# Nanobody design against the AP complex subunit sigma of Prymnesiophyceae

Target, AP complex subunit sigma: MILAISIINNFGKCRFIKLYREHMAEQQQQIVVKELFSTLNTRPDGVCNFIDASKWFGKGARIVYRQYATLYFIFAIDASESELGILDLIQVMVEALDRNFKNVCELDIIFNVEQVHWVVDEMVVGGMVAETNMNDILDAVESQARLARQEQGIGNGGVGAQGQPPSF

Starting nanobody, numbered sequentially along its chain: QVKLQQSGGGLVQPGGSLRLSCAASESISSNTIFGWYRQAPGNQRELVATINGRGNTLYADSVKGRFTISRDNAKNTVYLQMNNLEPGDTAVYYCNLLRKKPLFQHDEYWGQGTQVTVSS

The predicted pose of the binder on its target:
């Protein structure tokens, strides 16, 4: 089971977090992010991408991560998940984001965290891997984006009584 | 090789206004992100404002409501309108351009810097 997914920059700022098993208060999330970043930031280049996560997520938990430029893509998993399978899943997530934003950057994540949730929610449901096909992920995200644009347009097109302008 | 030519800046009294300009030598596209950074003596360079190819903006908390970043794609130029200037805004201001590449990669370009001084 996937326990959590996060994206943290090389200054320790959390750009995305989703929890699947444990509810965690925002203050506790900030503590975990800070401690995790401190651990990641001190690792030499070329070391393995796996970290014991038992202190944050309980016995048998692991961190699996990959770095892309200034961002760490971080999965917390229990003992039932394959570490190598999660490395491949991270690559799928990053490529889906890159295709969705047409050359993705950190700023795209900051401005469009809802779309990052759409990508992640297509791939992982209730902590279980649900979709890894790139075309299916991207089709679902585009359908959601189209619906969101239609809802915004509907809000402006209402009809006022007796010729009065519609309310905003 | 993109070149960034900055203009504007100078000396202003507290509460005054300045407008910084930065012209790029190449056409601006949807893959282009502009930023304004500043560096005071003894401090690290810090992000002030950024604008992406779609016109989305992000500001440092210290300048929100006082500074406005904008872009003119026809002139390949980005601007920083600075209002209600404070002595703490005194710094060298740098224009930055990021050209996005796949998988969070980018090319980064810097302007020459422009001094802004707010005398108390």
């Amino acid at each position: 089971m996937i326990l959590a997914i996060s994206i943290i920059n090389n200054f320790g700022k959390c750009r995305f977090i989703k929890l699947y098993r444990e509810h965690m208060a925002e203050q506790q999330q900030q503590i975990v992010v800070k401690e995790l970043f401190s651990t990641l930031n001190t690792r030499p280049d070329g070391v393995c991408n796996f970290i014991d996560a038992s202190k944050w997520f309980g016995k048998g938990a692991r961190i699996v991560y990959r770095q892309y430029a200034t961002l760490y893509f971080i999965f917390a998993i229990d003992a039932s998940e394959s570490e190598l399978g999660i490395l491949d899943l991270i690559q799928v997530m990053v490529e889906a984001l890159d295709r969705n934003f047409k050359n993705v950057c950190e700023l795209d994540i900051i401005f469009n965290v809802e779309q990052v949730h759409w990508v992640v929610d297509e791939m992982v449901v209730g902590g279980m891997v649900a979709e890894t096909n790139m075309n299916d992920i991207l089709d679902a995200v585009e359908s959601q984006a189209r619906l969101a644009r239609q809802e915004q347009g509907i809000g402006n097109g209402g009809v006022g009584a007796q010729g009065q302008p519609p309310s905003f | 090789q993109v070149k960034l030519q900055q203009s504007g800046g100078g000396l202003v009294q507290p509460g005054g206004s300045l407008r910084l300009s930065c012209a790029a030598s190449e056409s601006i596209s949807s893959n282009t992100i502009f930023g304004w950074y500043r560096q005071a003596p003894g401090n690290q360079r810090e992000l002030v404002a950024t604008i992406n190819g779609r016109g989305n903006t992000l500001y440092a908390d210290s300048v929100k409501g006082r500074f406005t970043i904008s872009r003119d794609n026809a002139k390949n130029t980005v601007y920083l309108q600075m209002n209600n200037l404070e002595p703490g805004d005194t710094a060298v201001y740098y224009c930055n351009l990021l050209r996005k590449k796949p998988l969070f990669q980018h090319d980064e370009y810097w302007g020459q810097g422009t001094q802004v001084t707010v005398s108390s």

None of these binders was made or assayed, so every structure and binding effect is a prediction.

## Thr57Val + Pro102His

Q: What happens when the starting nanobody takes Thr57Val in CDR2 and Pro102His in CDR3?

A: Predicted binding is essentially unchanged, so the starting design remains the running best. Thr57 only grazes target Phe111, whereas Val57 rests against target Pro165. Pro102 leans on target Asn103, and His102 instead hydrogen-bonds to that residue and to target Asp98. New hydrogen bonds need not bring a net gain, perhaps because they replace bonds to water.

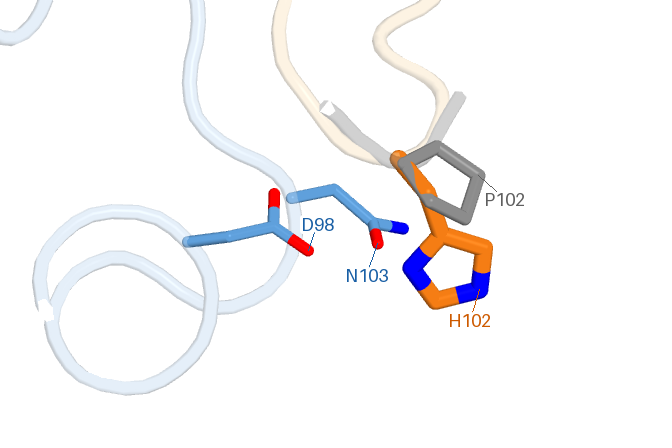
Pro102His, with the old side chain in gray, the new one in orange, and target Asp98 and Asn103 in blue. In every panel, a dashed line is a polar contact in that particular model; the text follows the consensus of the predictions, so the two can differ.

## Asn56Phe + Phe104Asn

Q: How does a mutant with Asn56Phe in CDR2 and Phe104Asn in CDR3 fare?

A: It is predicted to diminish binding sharply. Asn56 originally lies against target Phe111. Phe104 nestles among target Tyr68, Leu71, Phe73, Val94, Val104, Cys105 and Ile109, and its backbone hydrogen-bonds to that of Val104. The mutant cannot be placed reliably, so its contacts are unknown. A small polar amide probably suits this hydrophobic pocket poorly, though Phe56 may share the blame.

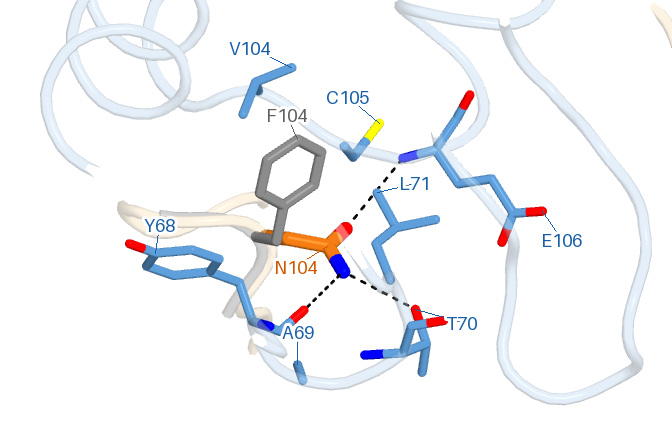
Phe104Asn, with target residues including Tyr68, Leu71, Val104 and Cys105.

## Gly55Leu + Asn56Gln

Q: What comes of the neighboring CDR2 changes Gly55Leu + Asn56Gln?

A: The pair is predicted to boost binding, and this mutant becomes the running best. Neither glycine nor leucine at position 55 keeps a lasting contact with the target, and Gln56 lies against target Phe111 as Asn56 did. The contacts do not explain the gain or show which change supplies it.

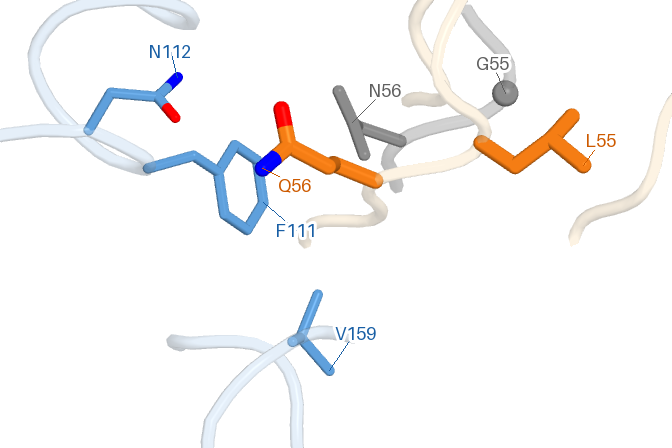
Gly55Leu + Asn56Gln, with target Phe111, Asn112 and Val159.

## Gln56Arg + Leu103Gly

Q: How does the new running best respond to Gln56Arg in CDR2 and Leu103Gly in CDR3?

A: These changes are expected to diminish binding greatly. Beforehand, Gln56 meets target Phe111, while Leu103 rests on target Glu95 and Asp98 and hydrogen-bonds to Asp98 through its backbone. No dependable complex emerges for the mutant. Glycine removes the side chain and may loosen the loop, but its effect cannot be separated from the arginine's.

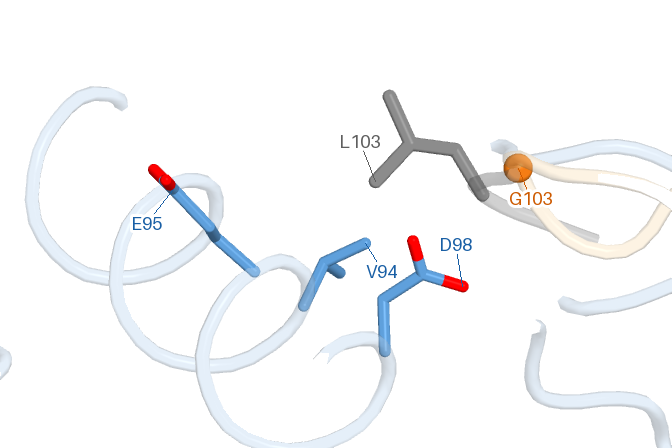
Leu103Gly, with target Val94, Glu95 and Asp98.

## Arg54Gln + Gln105Glu

Q: What is the effect of Arg54Gln in CDR2 together with Gln105Glu in CDR3?

A: A boost in binding is predicted, and both changes join the running best. Arg54 brushes target Asn112 and Gln115, whereas Gln54 has no persistent partner. Gln105 has none either, but Glu105 just reaches target Ala69. Such faint contacts explain little. Both changes make the binder more negative, which might matter, but neither is tested alone.

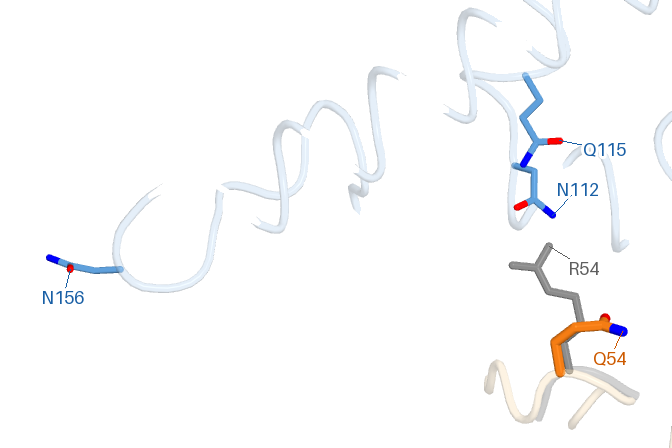
Arg54Gln, with target Asn112, Gln115 and Asn156.

## Thr50Arg + Leu103Pro

Q: Where do Thr50Arg in CDR2 and Leu103Pro in CDR3 lead?

A: They are predicted to diminish binding severely. In the running best, Thr50 sits against target Leu107, and Leu103 against target Glu95 and Asp98. The mutant has no trustworthy bound arrangement. Arginine would bring a long, charged side chain to a hydrophobic contact, while proline restricts the backbone and lacks an amide hydrogen, so either could be disruptive.

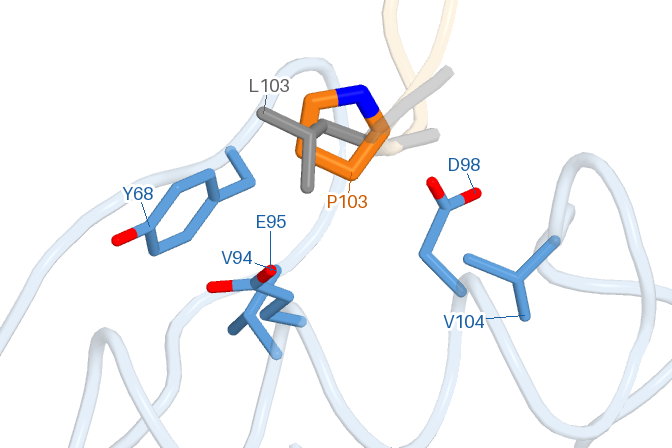
Leu103Pro, with target Tyr68, Val94, Glu95, Asp98 and Val104.

## Ile33Phe + Lys101Ile

Q: What do Ile33Phe in CDR1 and Lys101Ile in CDR3 do together?

A: Computed binding holds about level, and the running best stays. Ile33 contacts target Leu107, and the larger Phe33 also reaches target Cys105, Asp108 and Phe111. Ile101, like Lys101, skims target Asn103 and Val104, but no longer Asp98.

Elsewhere, binder Asn31 and Lys100 gain hydrogen bonds to the backbones of target Lys102 and Phe101, respectively. Binder Thr50 shifts from target Leu107 to Phe111, and binder Leu103 loses target Glu95. The gains and losses may cancel.

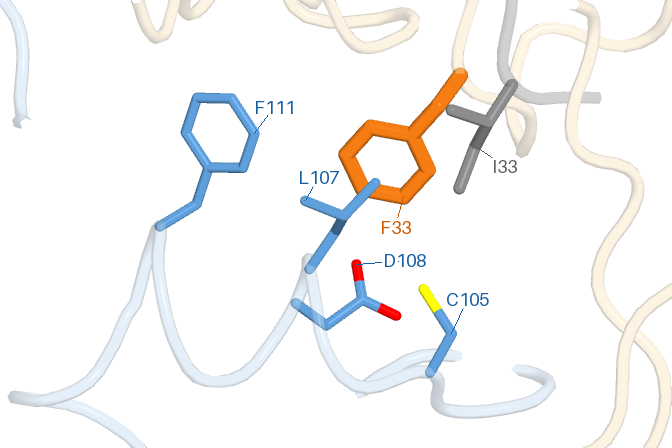
Ile33Phe, with target Cys105, Leu107, Asp108 and Phe111.

## Gln56Asn + Leu103Gly

Q: What if Gln56Asn restores the starting CDR2 residue while CDR3 takes Leu103Gly?

A: Binding is predicted to diminish steeply. Asn56 keeps the contact with target Phe111. Gly103 retains the backbone hydrogen bond to target Asp98 but loses leucine's packing against Glu95 and Asp98, and binder Thr50 parts from target Leu107. The hydrogen bond alone seems insufficient, although undoing Gln56 may also cost something.

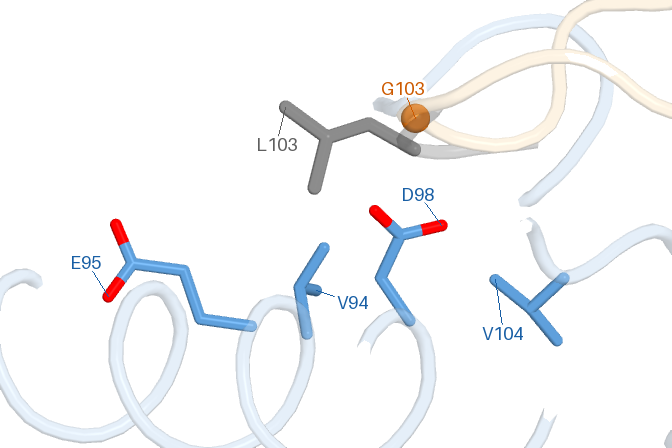
Leu103Gly, with target Val94, Glu95, Asp98 and Val104.

## Gln54Lys + Gln56Arg

Q: How do the positively charged residues of Gln54Lys + Gln56Arg behave in CDR2?

A: They are predicted to diminish binding. Position 54 still makes no consistent contact. Arg56 stays against target Phe111 and adds hydrogen bonds to its backbone and to target Asn112, so the contacts do not account for the loss. Added positive charge may be unfavorable, which would agree with the result for Arg54Gln + Gln105Glu.

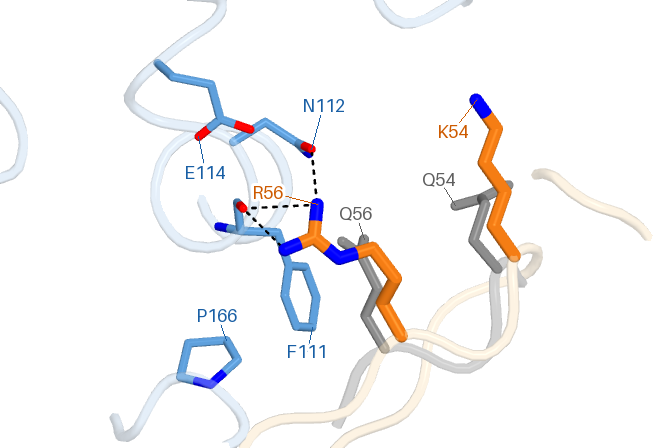
Gln54Lys + Gln56Arg, with target Phe111, Asn112, Glu114 and Pro166.

## Phe104Met + Glu105Asp

Q: What follows from the adjacent CDR3 changes Phe104Met + Glu105Asp?

A: Diminished binding is the prediction. Met104 keeps target Leu71, Val104 and Cys105 and picks up Tyr68, but loses Phe73, Val94, Ile109 and the backbone hydrogen bond with Val104. The shorter Asp105 gives up the light touch on target Ala69, while binder Leu58 gains target Ile110. Methionine is hydrophobic, yet its flexible chain probably fills the pocket less well than a phenyl ring; Asp105 may contribute too.

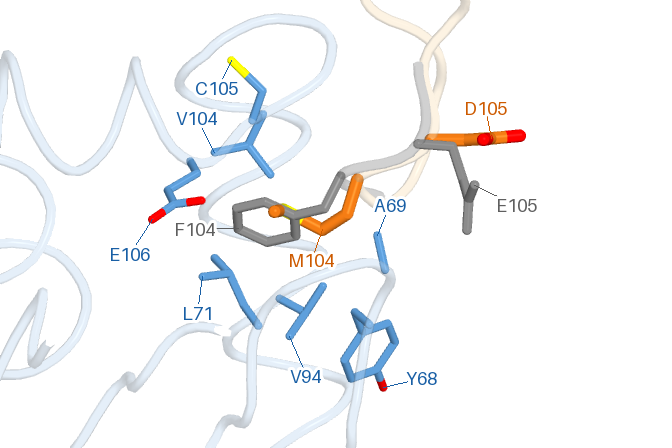
Phe104Met + Glu105Asp, with target residues including Tyr68, Ala69, Leu71, Val94 and Val104.

## Lys100Leu + Leu103Pro

Q: How does CDR3 respond to Lys100Leu + Leu103Pro?

A: This pair is expected to diminish binding drastically. Lys100 normally forms a salt bridge with target Asp108, lies along target Asn103 and Cys105, and hydrogen-bonds to the Asn103 backbone. A leucine side chain can supply neither polar interaction, and proline may upset the hold of position 103 on target Glu95 and Asp98. Both explanations are inferences, since the mutant's placement is too uncertain to interpret.

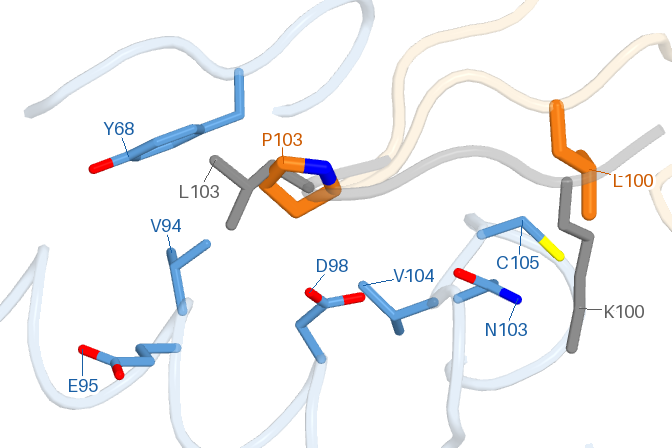
Lys100Leu + Leu103Pro, with target residues including Glu95, Asp98, Asn103 and Cys105.

## Tyr59Phe + Glu105Gln

Q: What results from Tyr59Phe in CDR2 and the CDR3 reversion Glu105Gln?

A: Binding is predicted to stay much the same, and neither change is kept. Tyr59 grazes target Phe168, while Phe59, lacking the hydroxyl, settles against target Pro165. Gln105 brushes target Ala69 just as glutamate does. The charge at position 105 therefore looks dispensable, unless Phe59 offsets its loss.

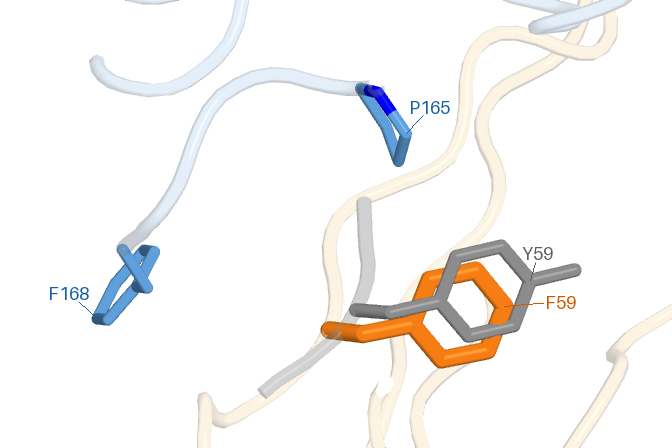
Tyr59Phe, with target Pro165 and Phe168.

## Tyr59Ala + Phe104Tyr

Q: What about Tyr59Ala in CDR2 combined with Phe104Tyr in CDR3?

A: The combination is predicted to diminish binding heavily. Ala59 loses the faint contact with target Phe168. Tyr104 stays in the pocket, touching target Tyr68 and hydrogen-bonding to the Val94 backbone, but loses Cys105, Ile109 and the backbone bond with Val104. Binder Leu103 also loses target Glu95. Accommodating the hydroxyl may displace the ring and its loop, though Ala59 cannot be ruled out as a cause.

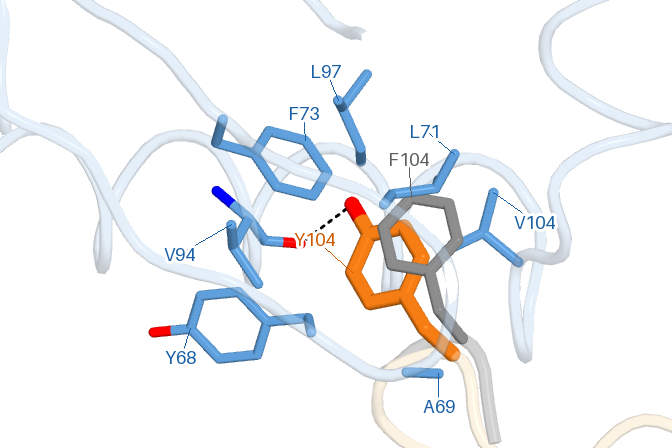
Phe104Tyr, with target residues including Tyr68, Leu71, Phe73, Val94 and Val104.

## Gln56Leu + Leu103Asn

Q: How does a mutant carrying Gln56Leu in CDR2 and Leu103Asn in CDR3 compare with the running best?

A: Its predicted binding is greatly diminished. Leu56 only skims target Phe111, against which glutamine rested. Asn103 preserves the backbone hydrogen bond to target Asp98 but not the packing against Glu95 and Asp98, and binder Thr50 loses target Leu107. This echoes Gly103 and suggests that leucine's nonpolar bulk matters, although both changed positions lose contact here.

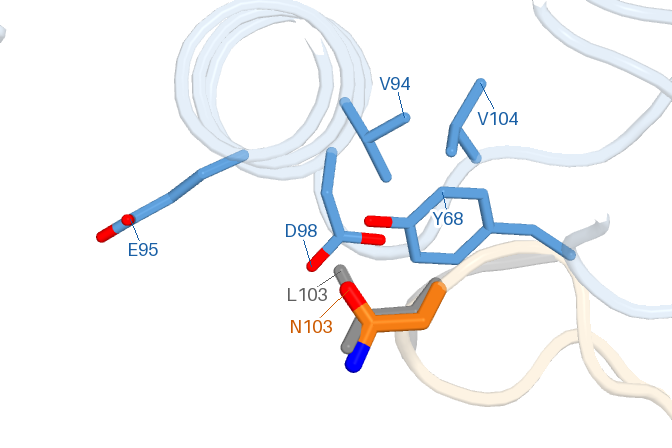
Leu103Asn, with target Tyr68, Val94, Glu95, Asp98 and Val104.

## Thr50Leu + Leu103Pro

Q: What happens when Thr50Leu in CDR2 accompanies Leu103Pro in CDR3?

A: The changes are predicted to diminish binding. Leu50 keeps target Leu107 and adds Phe111. Pro103 meets target Val94 in place of Glu95 and Asp98, and its backbone hydrogen bond is gone. Binder Ile33 gains target Phe111 and binder Gln56 hydrogen-bonds to target Asn112, but binder Lys100 loses its bond to the target Asn103 backbone.

The drop is smaller than for Thr50Arg + Leu103Pro, which differs only at position 50. Alongside Pro103, leucine thus does better there than arginine, plausibly because the facing surface is hydrophobic.

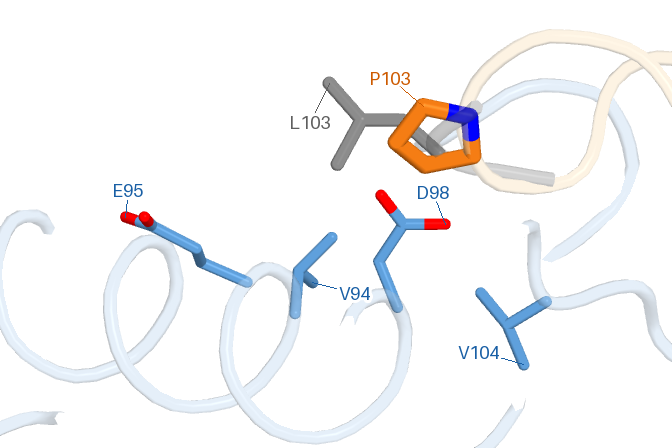
Leu103Pro, with target Val94, Glu95, Asp98 and Val104.

## What this target wants from a binder

The best design overall is Arg54Gln + Gly55Leu + Asn56Gln + Gln105Glu. These changes are predicted to boost binding over the start, and the interface is modelled with moderate confidence.

Final nanobody: QVKLQQSGGGLVQPGGSLRLSCAASESISSNTIFGWYRQAPGNQRELVATINGQLQTLYADSVKGRFTISRDNAKNTVYLQMNNLEPGDTAVYYCNLLRKKPLFEHDEYWGQGTQVTVSS

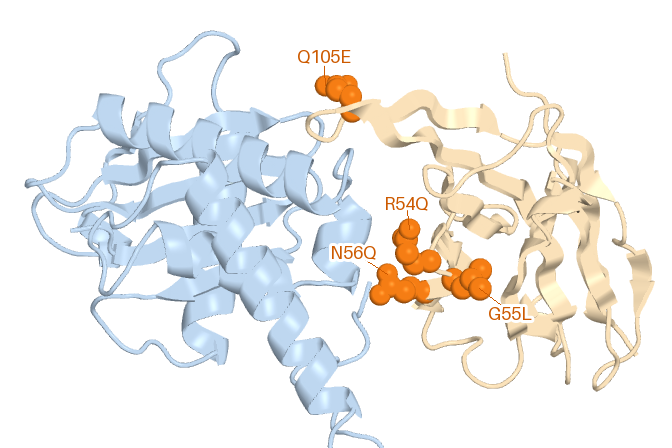
The final complex, with the target in pale blue, the binder in pale orange, and side chains that differ from the start as orange spheres.

The predictions favor preserving the CDR3 core, though paired changes leave each position's share uncertain. Binder position 104 appears to need phenylalanine, which fills the pocket of target Leu71, Phe73, Val94, Val104, Cys105 and Ile109 while keeping its backbone hydrogen bond. Position 103 favors leucine, lying against the target helix at Glu95 and Asp98. Lys100 supplies the salt bridge to target Asp108, although its only replacement comes paired with Pro103.

Around this core, the favored design covers target Leu107 with the uncharged Ile33 and Thr50, and target Phe111 with Gln56 and Leu58. Leu58 also meets target Pro166 and, with framework Leu47, target Phe168. Binder positions 33, 57, 59, 101, 102 and 105 each accept at least one alternative with little predicted effect.

The predictions argue against glycine, proline or asparagine at binder position 103, against asparagine, methionine or tyrosine at 104, and against added positive charge in CDR2. They favor keeping the existing hydrophobic fit and backbone hydrogen bonds over collecting new contacts at the edges.